Building an antibody interface on a DUF488 domain protein, one step at a time

The target is a DUF488 domain-containing protein, from a family named for a domain of unknown function. The binder is an antibody Fv, a heavy-chain variable domain paired with a light-chain one. All structures and outcomes described here come from computation, not from laboratory measurement. Residues are numbered sequentially along each chain.

Target sequence: MFKIKRVYDTPSKDDGFRVLVDRIWPRGLSKETARIDLWLREIAPSAGLRKWFGHDPAKWPTFKTRYEKELDSKSALIEELLTLEKNYGIVTLVYGARDTEHNNAVVLKEYLETRKKGRSLNNCSSH
Starting binder: VH: QVQLVQSGAEVKKPGASVKVSCKASGYTFTSYSMSWVRQAPGQGLEWMGVIWTDGDTDYAQKLQGRVTMTTDTSTSTAYMELRSLRSDDTAVYYCARLYISTMDVWGQGTTVTVSS VL: DIQMTQSPSSLSASVGDRVTITCRASEDIIKMLSWYQQKPGKAPKLLIYAASRLHTGVPSRFSGSGSGTDFTLTISSLQPEDFATYYCQQSFNGYTFGQGTKLEIK

Modelled complex:
Amino acid sequence: MFKIKRVYDTPSKDDGFRVLVDRIWPRGLSKETARIDLWLREIAPSAGLRKWFGHDPAKWPTFKTRYEKELDSKSALIEELLTLEKNYGIVTLVYGARDTEHNNAVVLKEYLETRKKGRSLNNCSSH
Amino acid sequence: QVQLVQSGAEVKKPGASVKVSCKASGYTFTSYSMSWVRQAPGQGLEWMGVIWTDGDTDYAQKLQGRVTMTTDTSTSTAYMELRSLRSDDTAVYYCARLYISTMDVWGQGTTVTVSS
Amino acid sequence: DIQMTQSPSSLSASVGDRVTITCRASEDIIKMLSWYQQKPGKAPKLLIYAASRLHTGVPSRFSGSGSGTDFTLTISSLQPEDFATYYCQQSFNGYTFGQGTKLEIK
């Protein structure tokens, strides 16, 4: 199961394996209280895409499409996240952005669920 | 098979520059960032910098202003140029593919000797 | 800079021994730590990433643990091919290596 959670919200045992998916460490985040298990900065949007987006909701449909295209070239990192989910049961993608609906973790979670569903269909293709 | 093959050994004088090449094969070059690490004789490993897949770079603070990392995607080759060489730049220079903030594939190393 | 201090600097052991190498970071790096093996004249090889995750193809006798500032690499039963120098590396801020631990045959 993949979940998303703002990194400043209180960690829970229900979060499972916690992966920070931002390129830059969030400001004012305490390492001791954040309970980050892996900082996977390579999965984050490119610097150019992040700067272009600037958290502008009007740019969201284009940001989503462009970030999904970047993720298409990161299949090894996607497979690592799928493996973590298989091993730990729950992987929570944590992010720093204030906008809980228009951020990189939302896109990444949707991308992972689509790949997981496609992976499951291939494994169950027979009998 | 994933491979990083580096250019040959170089002997340089102080004040010169060196440019080491690193040719990648066996994987999609543009999907992974490249890091550079050096090792002085009898010493440990020293990180020099990284060139990200989008062409952005981060350099070790002590090398800022002297190092330039580039790529040529048409030849799947990464380059590291170190300028204003000093005798303490004598080292083996490695390229390494960056994956999950670690260096999972390394080149064979390039010996650079800086002597007067 | 985040400084990484390995202990011991060198270690003698026999085939079949259990070996433990430690690495201490000068500040909290969460689990952003990897371990590498290097043999003379060769490039390093990745063993462990994210403190405890085995890299593909690495024998299960290698294991890693730790979080925050204190980390351990364990080899449960030494093999002849395990005699090498081992490095830890943090990747939280920059990519600082420890000074290395040389593992020698006794």

The site combines oily and aromatic target residues (F17, W25, I36, L38, W39, L40), positive ones (R23, K31, R41), acids (D37, E42, E80) and a helical stretch around S73, A76 and L77. In the starting model, heavy-chain D54 and D56 pair with target R23, heavy-chain CDR-H3 lies near E42 and A76, and the light chain covers K31 to R41. Each step below starts from the incumbent, the best design so far.

1. Q: What happens with light-chain M32->N + N93->G? M32, in CDR-L1, rests against target W39; N93, in CDR-L3, has no steady target contact.
A: The design is far less likely to bind, by the model, and the incumbent stays. N32 still touches W39 and its side chain adds an H-bond to that residue's backbone, while G93 only grazes R41. Those contacts do not explain so large a drop, and the two replacements are not separated.

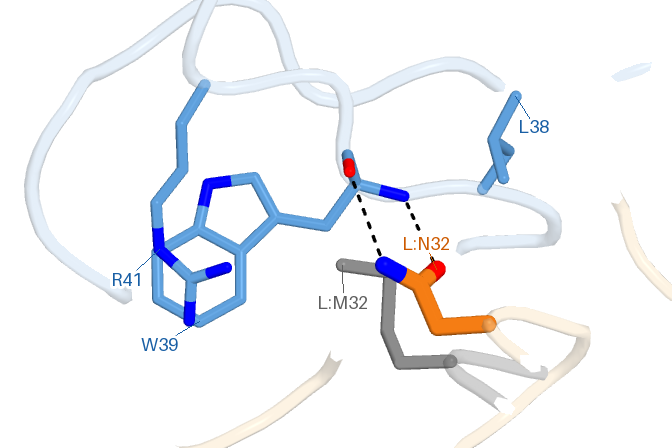
Light-chain M32->N, with the old side chain in gray, the new one in orange and target L38, W39 and R41 in blue. Dashes in these pictures mark polar contacts in a single prediction; the text follows the consensus of the predictions, so the two can differ.

2. Q: How does light-chain I30->L + M32->N fare? Both residues sit in CDR-L1, where I30 touches target W25, K31 and I36, and M32 touches W39.
A: By the model, this version is far less likely to bind, so the incumbent is unchanged. The binder is not placed reliably enough to read any new contacts, which leaves the cause open.

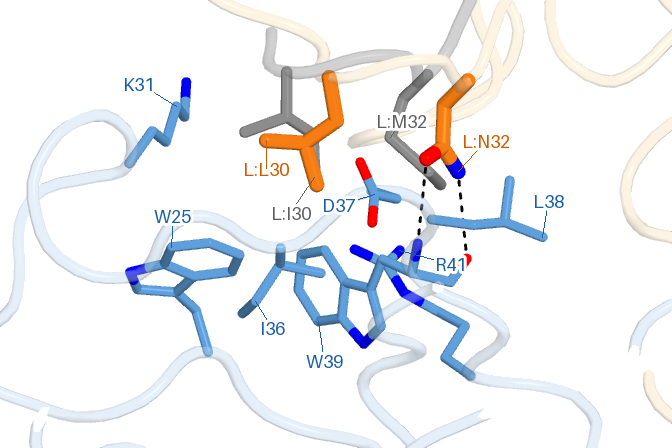
Light-chain I30->L + M32->N beside target W25, K31, I36, D37, L38, W39 and R41.

3. Q: What if the same light-chain pair, I30->L + M32->N, is joined by heavy-chain D56->E + S101->G? D56, in CDR-H2, forms a salt bridge with target R23; S101, in CDR-H3, H-bonds to E42 through both backbone and side chain.
A: It is less likely to bind, by the model, and is not carried forward. E56 keeps the salt bridge and reaches A47, G101 keeps only the backbone H-bond, L30 adds L38 to its contacts, and N32 H-bonds to the backbone of W39. Light-chain K31 loses its salt bridge with D37. With gains and losses mixed, no single cause stands out.

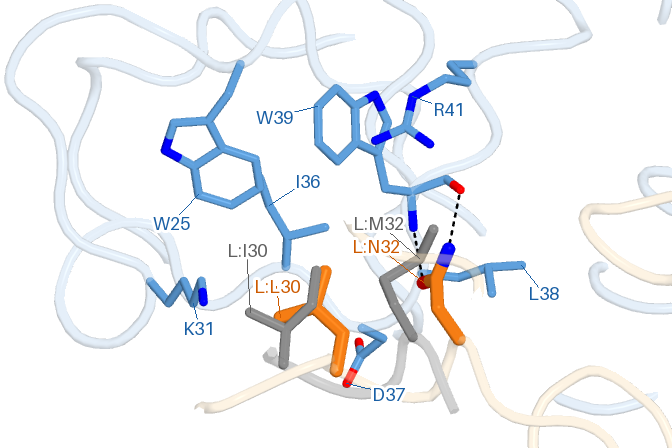
Light-chain I30->L + M32->N in the four-replacement design, with target W25, K31, I36, D37, L38, W39 and R41.

4. Q: What do heavy-chain Y99->F and light-chain I30->P + Y49->F + R53->K do together? Y99, in CDR-H3, touches target A76 and L77 and H-bonds to the backbone of A76. I30 touches W25, K31 and I36; framework Y49 H-bonds to E80; R53, in CDR-L2, forms a salt bridge with E80.
A: The result is far less likely to bind, by the model, and the incumbent holds. F99 keeps its oily contacts but loses the H-bond, P30 keeps only I36, F49 just grazes E80, and K53 keeps the salt bridge. One likely contributor is that phenylalanine at light-chain 49 has no hydroxyl to H-bond with E80.

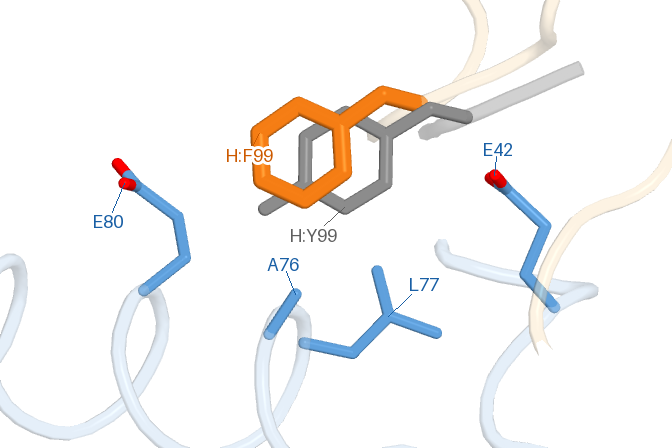
Heavy-chain Y99->F near target E42, A76, L77 and E80.

5. Q: Can the site take heavy-chain Y99->R + S101->P with light-chain I30->K + Y95->I? Y99 meets target A76 and L77, S101 H-bonds to E42, I30 sits against W25, K31 and I36, and Y95, in CDR-L3, H-bonds to R41.
A: This design is far less likely to bind, by the model, and is dropped. No dependable placement emerges, so the new contacts are unknown. A plausible factor is that K30 puts a positive charge where an oily side chain meets W25, I36 and the already positive K31.

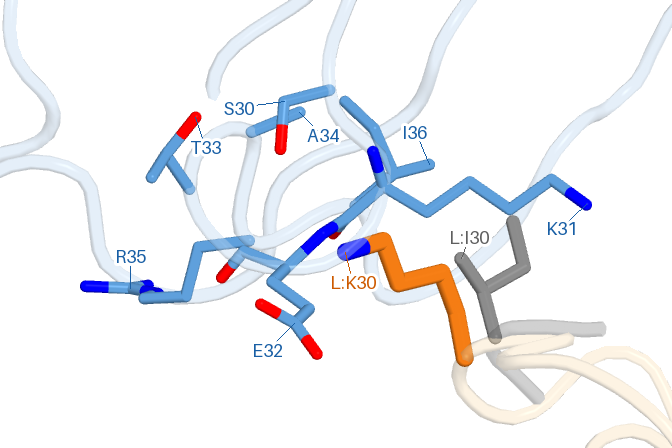
Light-chain I30->K, laid onto the earlier design's pose, with target S30, K31, E32, T33, A34, R35 and I36.

6. Q: What follows from heavy-chain D58->E with light-chain M32->N? D58, in CDR-H2, has no steady target contact, and M32 touches W39.
A: The pair is less likely to bind, by the model, and the incumbent remains. E58 forms a salt bridge with target R41, and N32 H-bonds to the backbone of W39, yet light-chain S91 and F92 lose their backbone H-bonds to R41. The new charge pairing may come at the expense of those H-bonds.

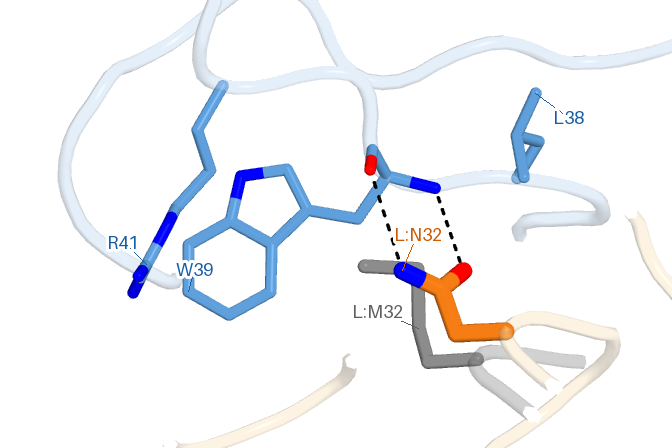
Light-chain M32->N beside target L38, W39 and R41.

7. Q: And light-chain M32->N + L33->F? M32 touches target W39, while its CDR-L1 neighbor L33 has no steady target contact.
A: This version is more likely to bind, by the model, and becomes the incumbent. N32 touches W39 and H-bonds to its backbone; F33 still has no steady target contact. Light-chain K31 loses its salt bridge with D37, so the contacts are not all gains. As F33 does not meet the target, any help it gives probably comes from within the antibody, but this step does not isolate it.

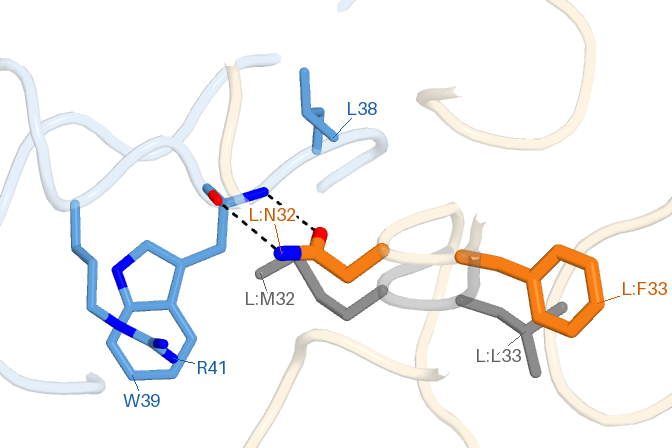
Light-chain M32->N + L33->F with target L38, W39 and R41.

8. Q: What about light-chain N32->W + F92->I? N32 touches target W39 and H-bonds to its backbone; F92, in CDR-L3, touches W25, K31 and W39 and makes a backbone H-bond to R41.
A: By the model it is far less likely to bind, and the incumbent stays. The model gives no trustworthy arrangement to compare. Isoleucine lacks the aromatic ring that F92 offers W25 and W39, which may be part of the problem.

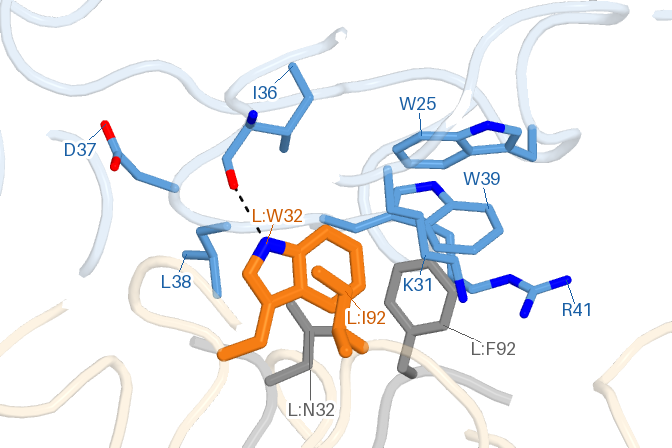
Light-chain N32->W + F92->I near target W25, K31, I36, D37, L38, W39 and R41.

9. Q: How do heavy-chain I100->V + S101->Y and light-chain F92->Q + Y95->F behave as a group? I100, in CDR-H3, touches target L40, L77 and E80; S101 H-bonds to E42; F92 covers W25, K31 and W39; Y95 now only grazes R41.
A: The group is far less likely to bind, by the model, and is not kept. Its placement is too uncertain to yield contacts. Polar Q92 is probably a poor substitute for an aromatic ring between two tryptophans' worth of oily surface, though four replacements are mixed here.

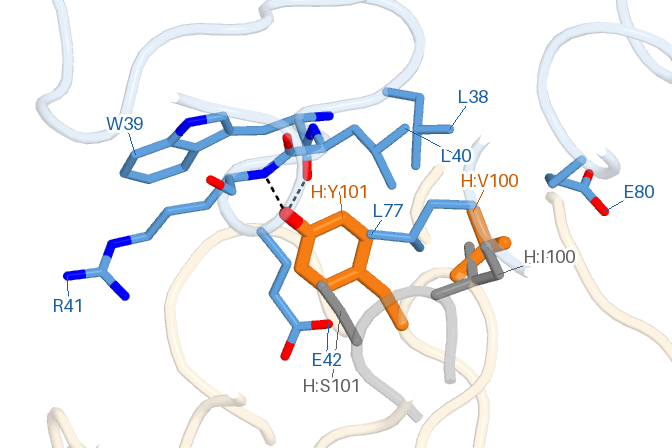
Heavy-chain I100->V + S101->Y with target L38, W39, L40, R41, E42, L77 and E80.

10. Q: What becomes of the design with heavy-chain D54->I and light-chain N32->S? D54, in CDR-H2, forms a salt bridge with target R23 and H-bonds to the backbone of A47; N32 touches W39 and H-bonds to its backbone.
A: It is far less likely to bind, by the model, leaving the incumbent in place. No firm new contacts can be read. Isoleucine has no charge to pair with R23, a likely reason for some of the loss.

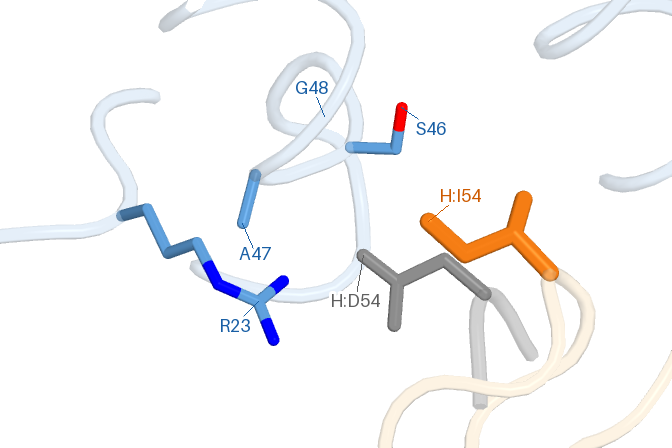
Heavy-chain D54->I near target R23, S46, A47 and G48.

11. Q: What does heavy-chain D56->E + Y99->F change? D56 forms a salt bridge with target R23, and Y99 now touches A76 without an H-bond.
A: The pair is more likely to bind, by the model, and is the new incumbent. E56 pairs with both R23 and K51 and touches A47, while F99 keeps A76. Glutamate's longer side chain, with the same charge, may favor the wider reach, but credit cannot be divided between the two.

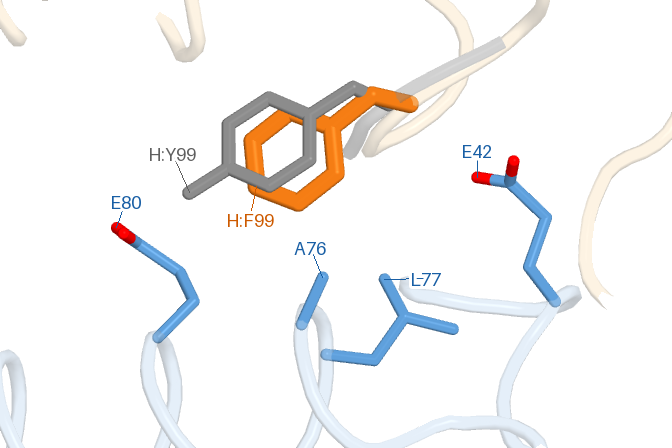
Heavy-chain Y99->F beside target E42, A76, L77 and E80.

12. Q: What do heavy-chain I100->V + S101->G + T102->S and light-chain I30->L bring? I100 touches target L40, L77 and E80 and makes a backbone H-bond to E42. S101 H-bonds to E42 through backbone and side chain, T102 has no steady target contact, and I30 touches I36, D37, L38 and W39.
A: Together they are more likely to bind, by the model, and replace the incumbent. V100 keeps L40 and its backbone H-bond, G101 keeps its backbone H-bond, S102 stays without steady contact, and L30 meets W25, K31 and I36. Leucine's oily character suits W25 and I36, though no replacement is tested alone.

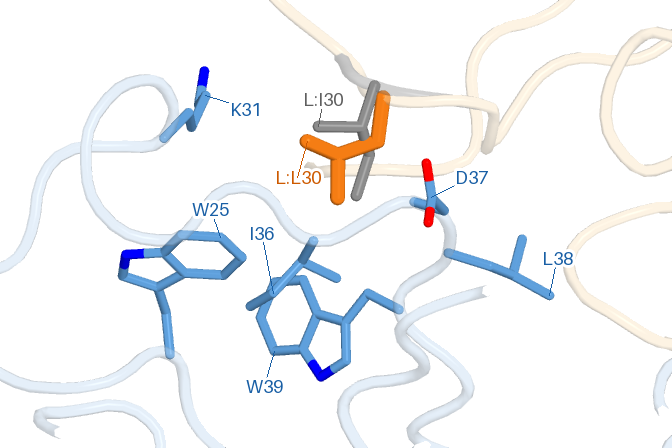
Light-chain I30->L with target W25, K31, I36, D37, L38 and W39.

13. Q: Does heavy-chain G101->R with light-chain N32->P alter the outlook? G101 makes a backbone H-bond to target E42; N32 touches W39 and H-bonds to its backbone.
A: This design is far less likely to bind, by the model, and the incumbent stands. Its contacts cannot be read with confidence. Proline has no side-chain amide to replace N32's H-bond, which may contribute.

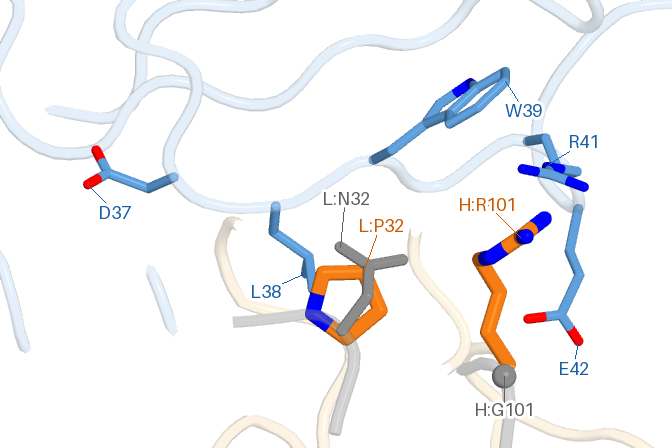
Heavy-chain G101->R and light-chain N32->P, laid onto the earlier design's pose, with target D37, L38, W39, R41 and E42.

14. Q: What is the effect of heavy-chain T53->N with light-chain K31->R? T53, in CDR-H2, has no steady target contact; K31, in CDR-L1, touches target F17 and D37 and shares a backbone-to-backbone H-bond with D37.
A: The design is about as likely to bind, by the model, so the incumbent is retained. N53 only grazes K74, and R31 keeps every listed contact of K31. Arginine preserves the positive charge, which fits the small effect.

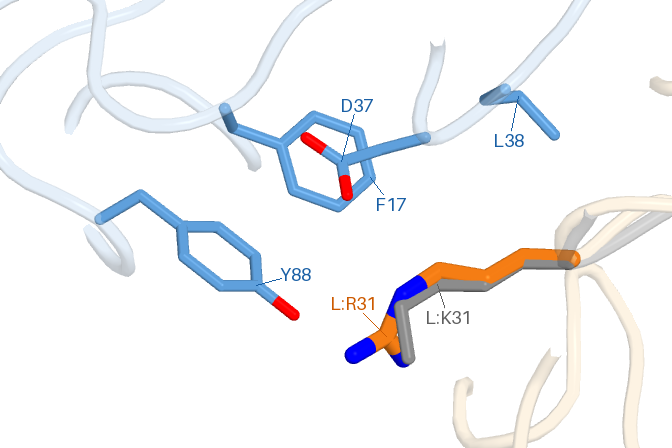
Light-chain K31->R near target F17, D37, L38 and Y88.

15. Q: What happens with light-chain N32->D + Y49->N? N32 touches target W39 and H-bonds to its backbone; Y49 touches E80 and H-bonds to it.
A: It is far less likely to bind, by the model, and the incumbent is kept. D32 retains both W39 contacts, but N49 merely grazes E80. The shorter, non-aromatic side chain at 49 may account for part of the loss.

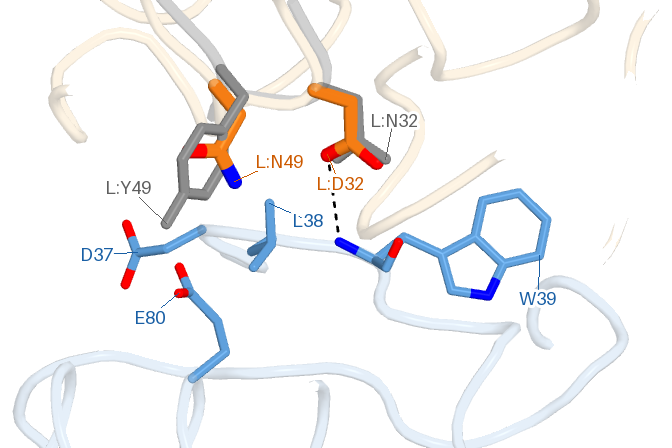
Light-chain N32->D + Y49->N with target D37, L38, W39 and E80.

The overall best is the design from step 12, far more likely to bind than the start, by the model.

Final binder: VH: QVQLVQSGAEVKKPGASVKVSCKASGYTFTSYSMSWVRQAPGQGLEWMGVIWTDGETDYAQKLQGRVTMTTDTSTSTAYMELRSLRSDDTAVYYCARLFVGSMDVWGQGTTVTVSS VL: DIQMTQSPSSLSASVGDRVTITCRASEDILKNFSWYQQKPGKAPKLLIYAASRLHTGVPSRFSGSGSGTDFTLTISSLQPEDFATYYCQQSFNGYTFGQGTKLEIK

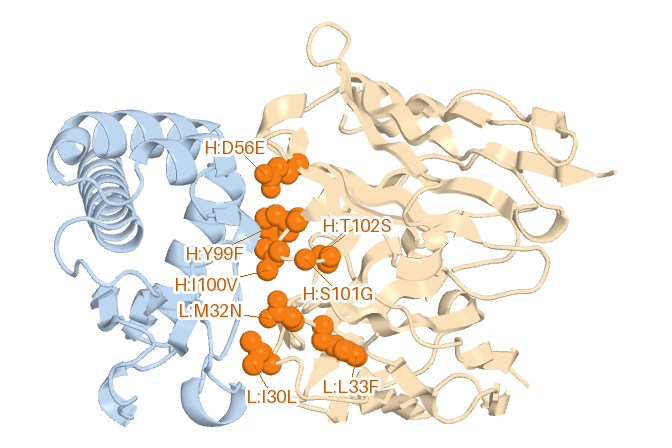
The whole final complex, target in pale blue and binder in pale orange, with side chains that differ from the start as orange spheres.

Q: What does this target want from a binder?
A: The predictions favor acids at heavy-chain 54 and 56, facing target R23. At heavy-chain 99 to 101, they favor phenylalanine against A76 and L77, then small residues that keep backbone H-bonds to E42; arginine at 99, and proline, tyrosine or arginine at 101, appear only in losing groups. On the light chain, an oily leucine at 30 suits W25 and I36, and a positive residue at 31 suits D37. Asparagine at 32 succeeds only alongside F33, and W, S, P and D there all appear in losing groups. Tyrosine at 49 and phenylalanine at 92 are best left alone, to meet E80 and the W25 and W39 surface. Most replacements arrive in groups, so these remain leads rather than proven rules, and a good-looking contact does not guarantee a better prediction.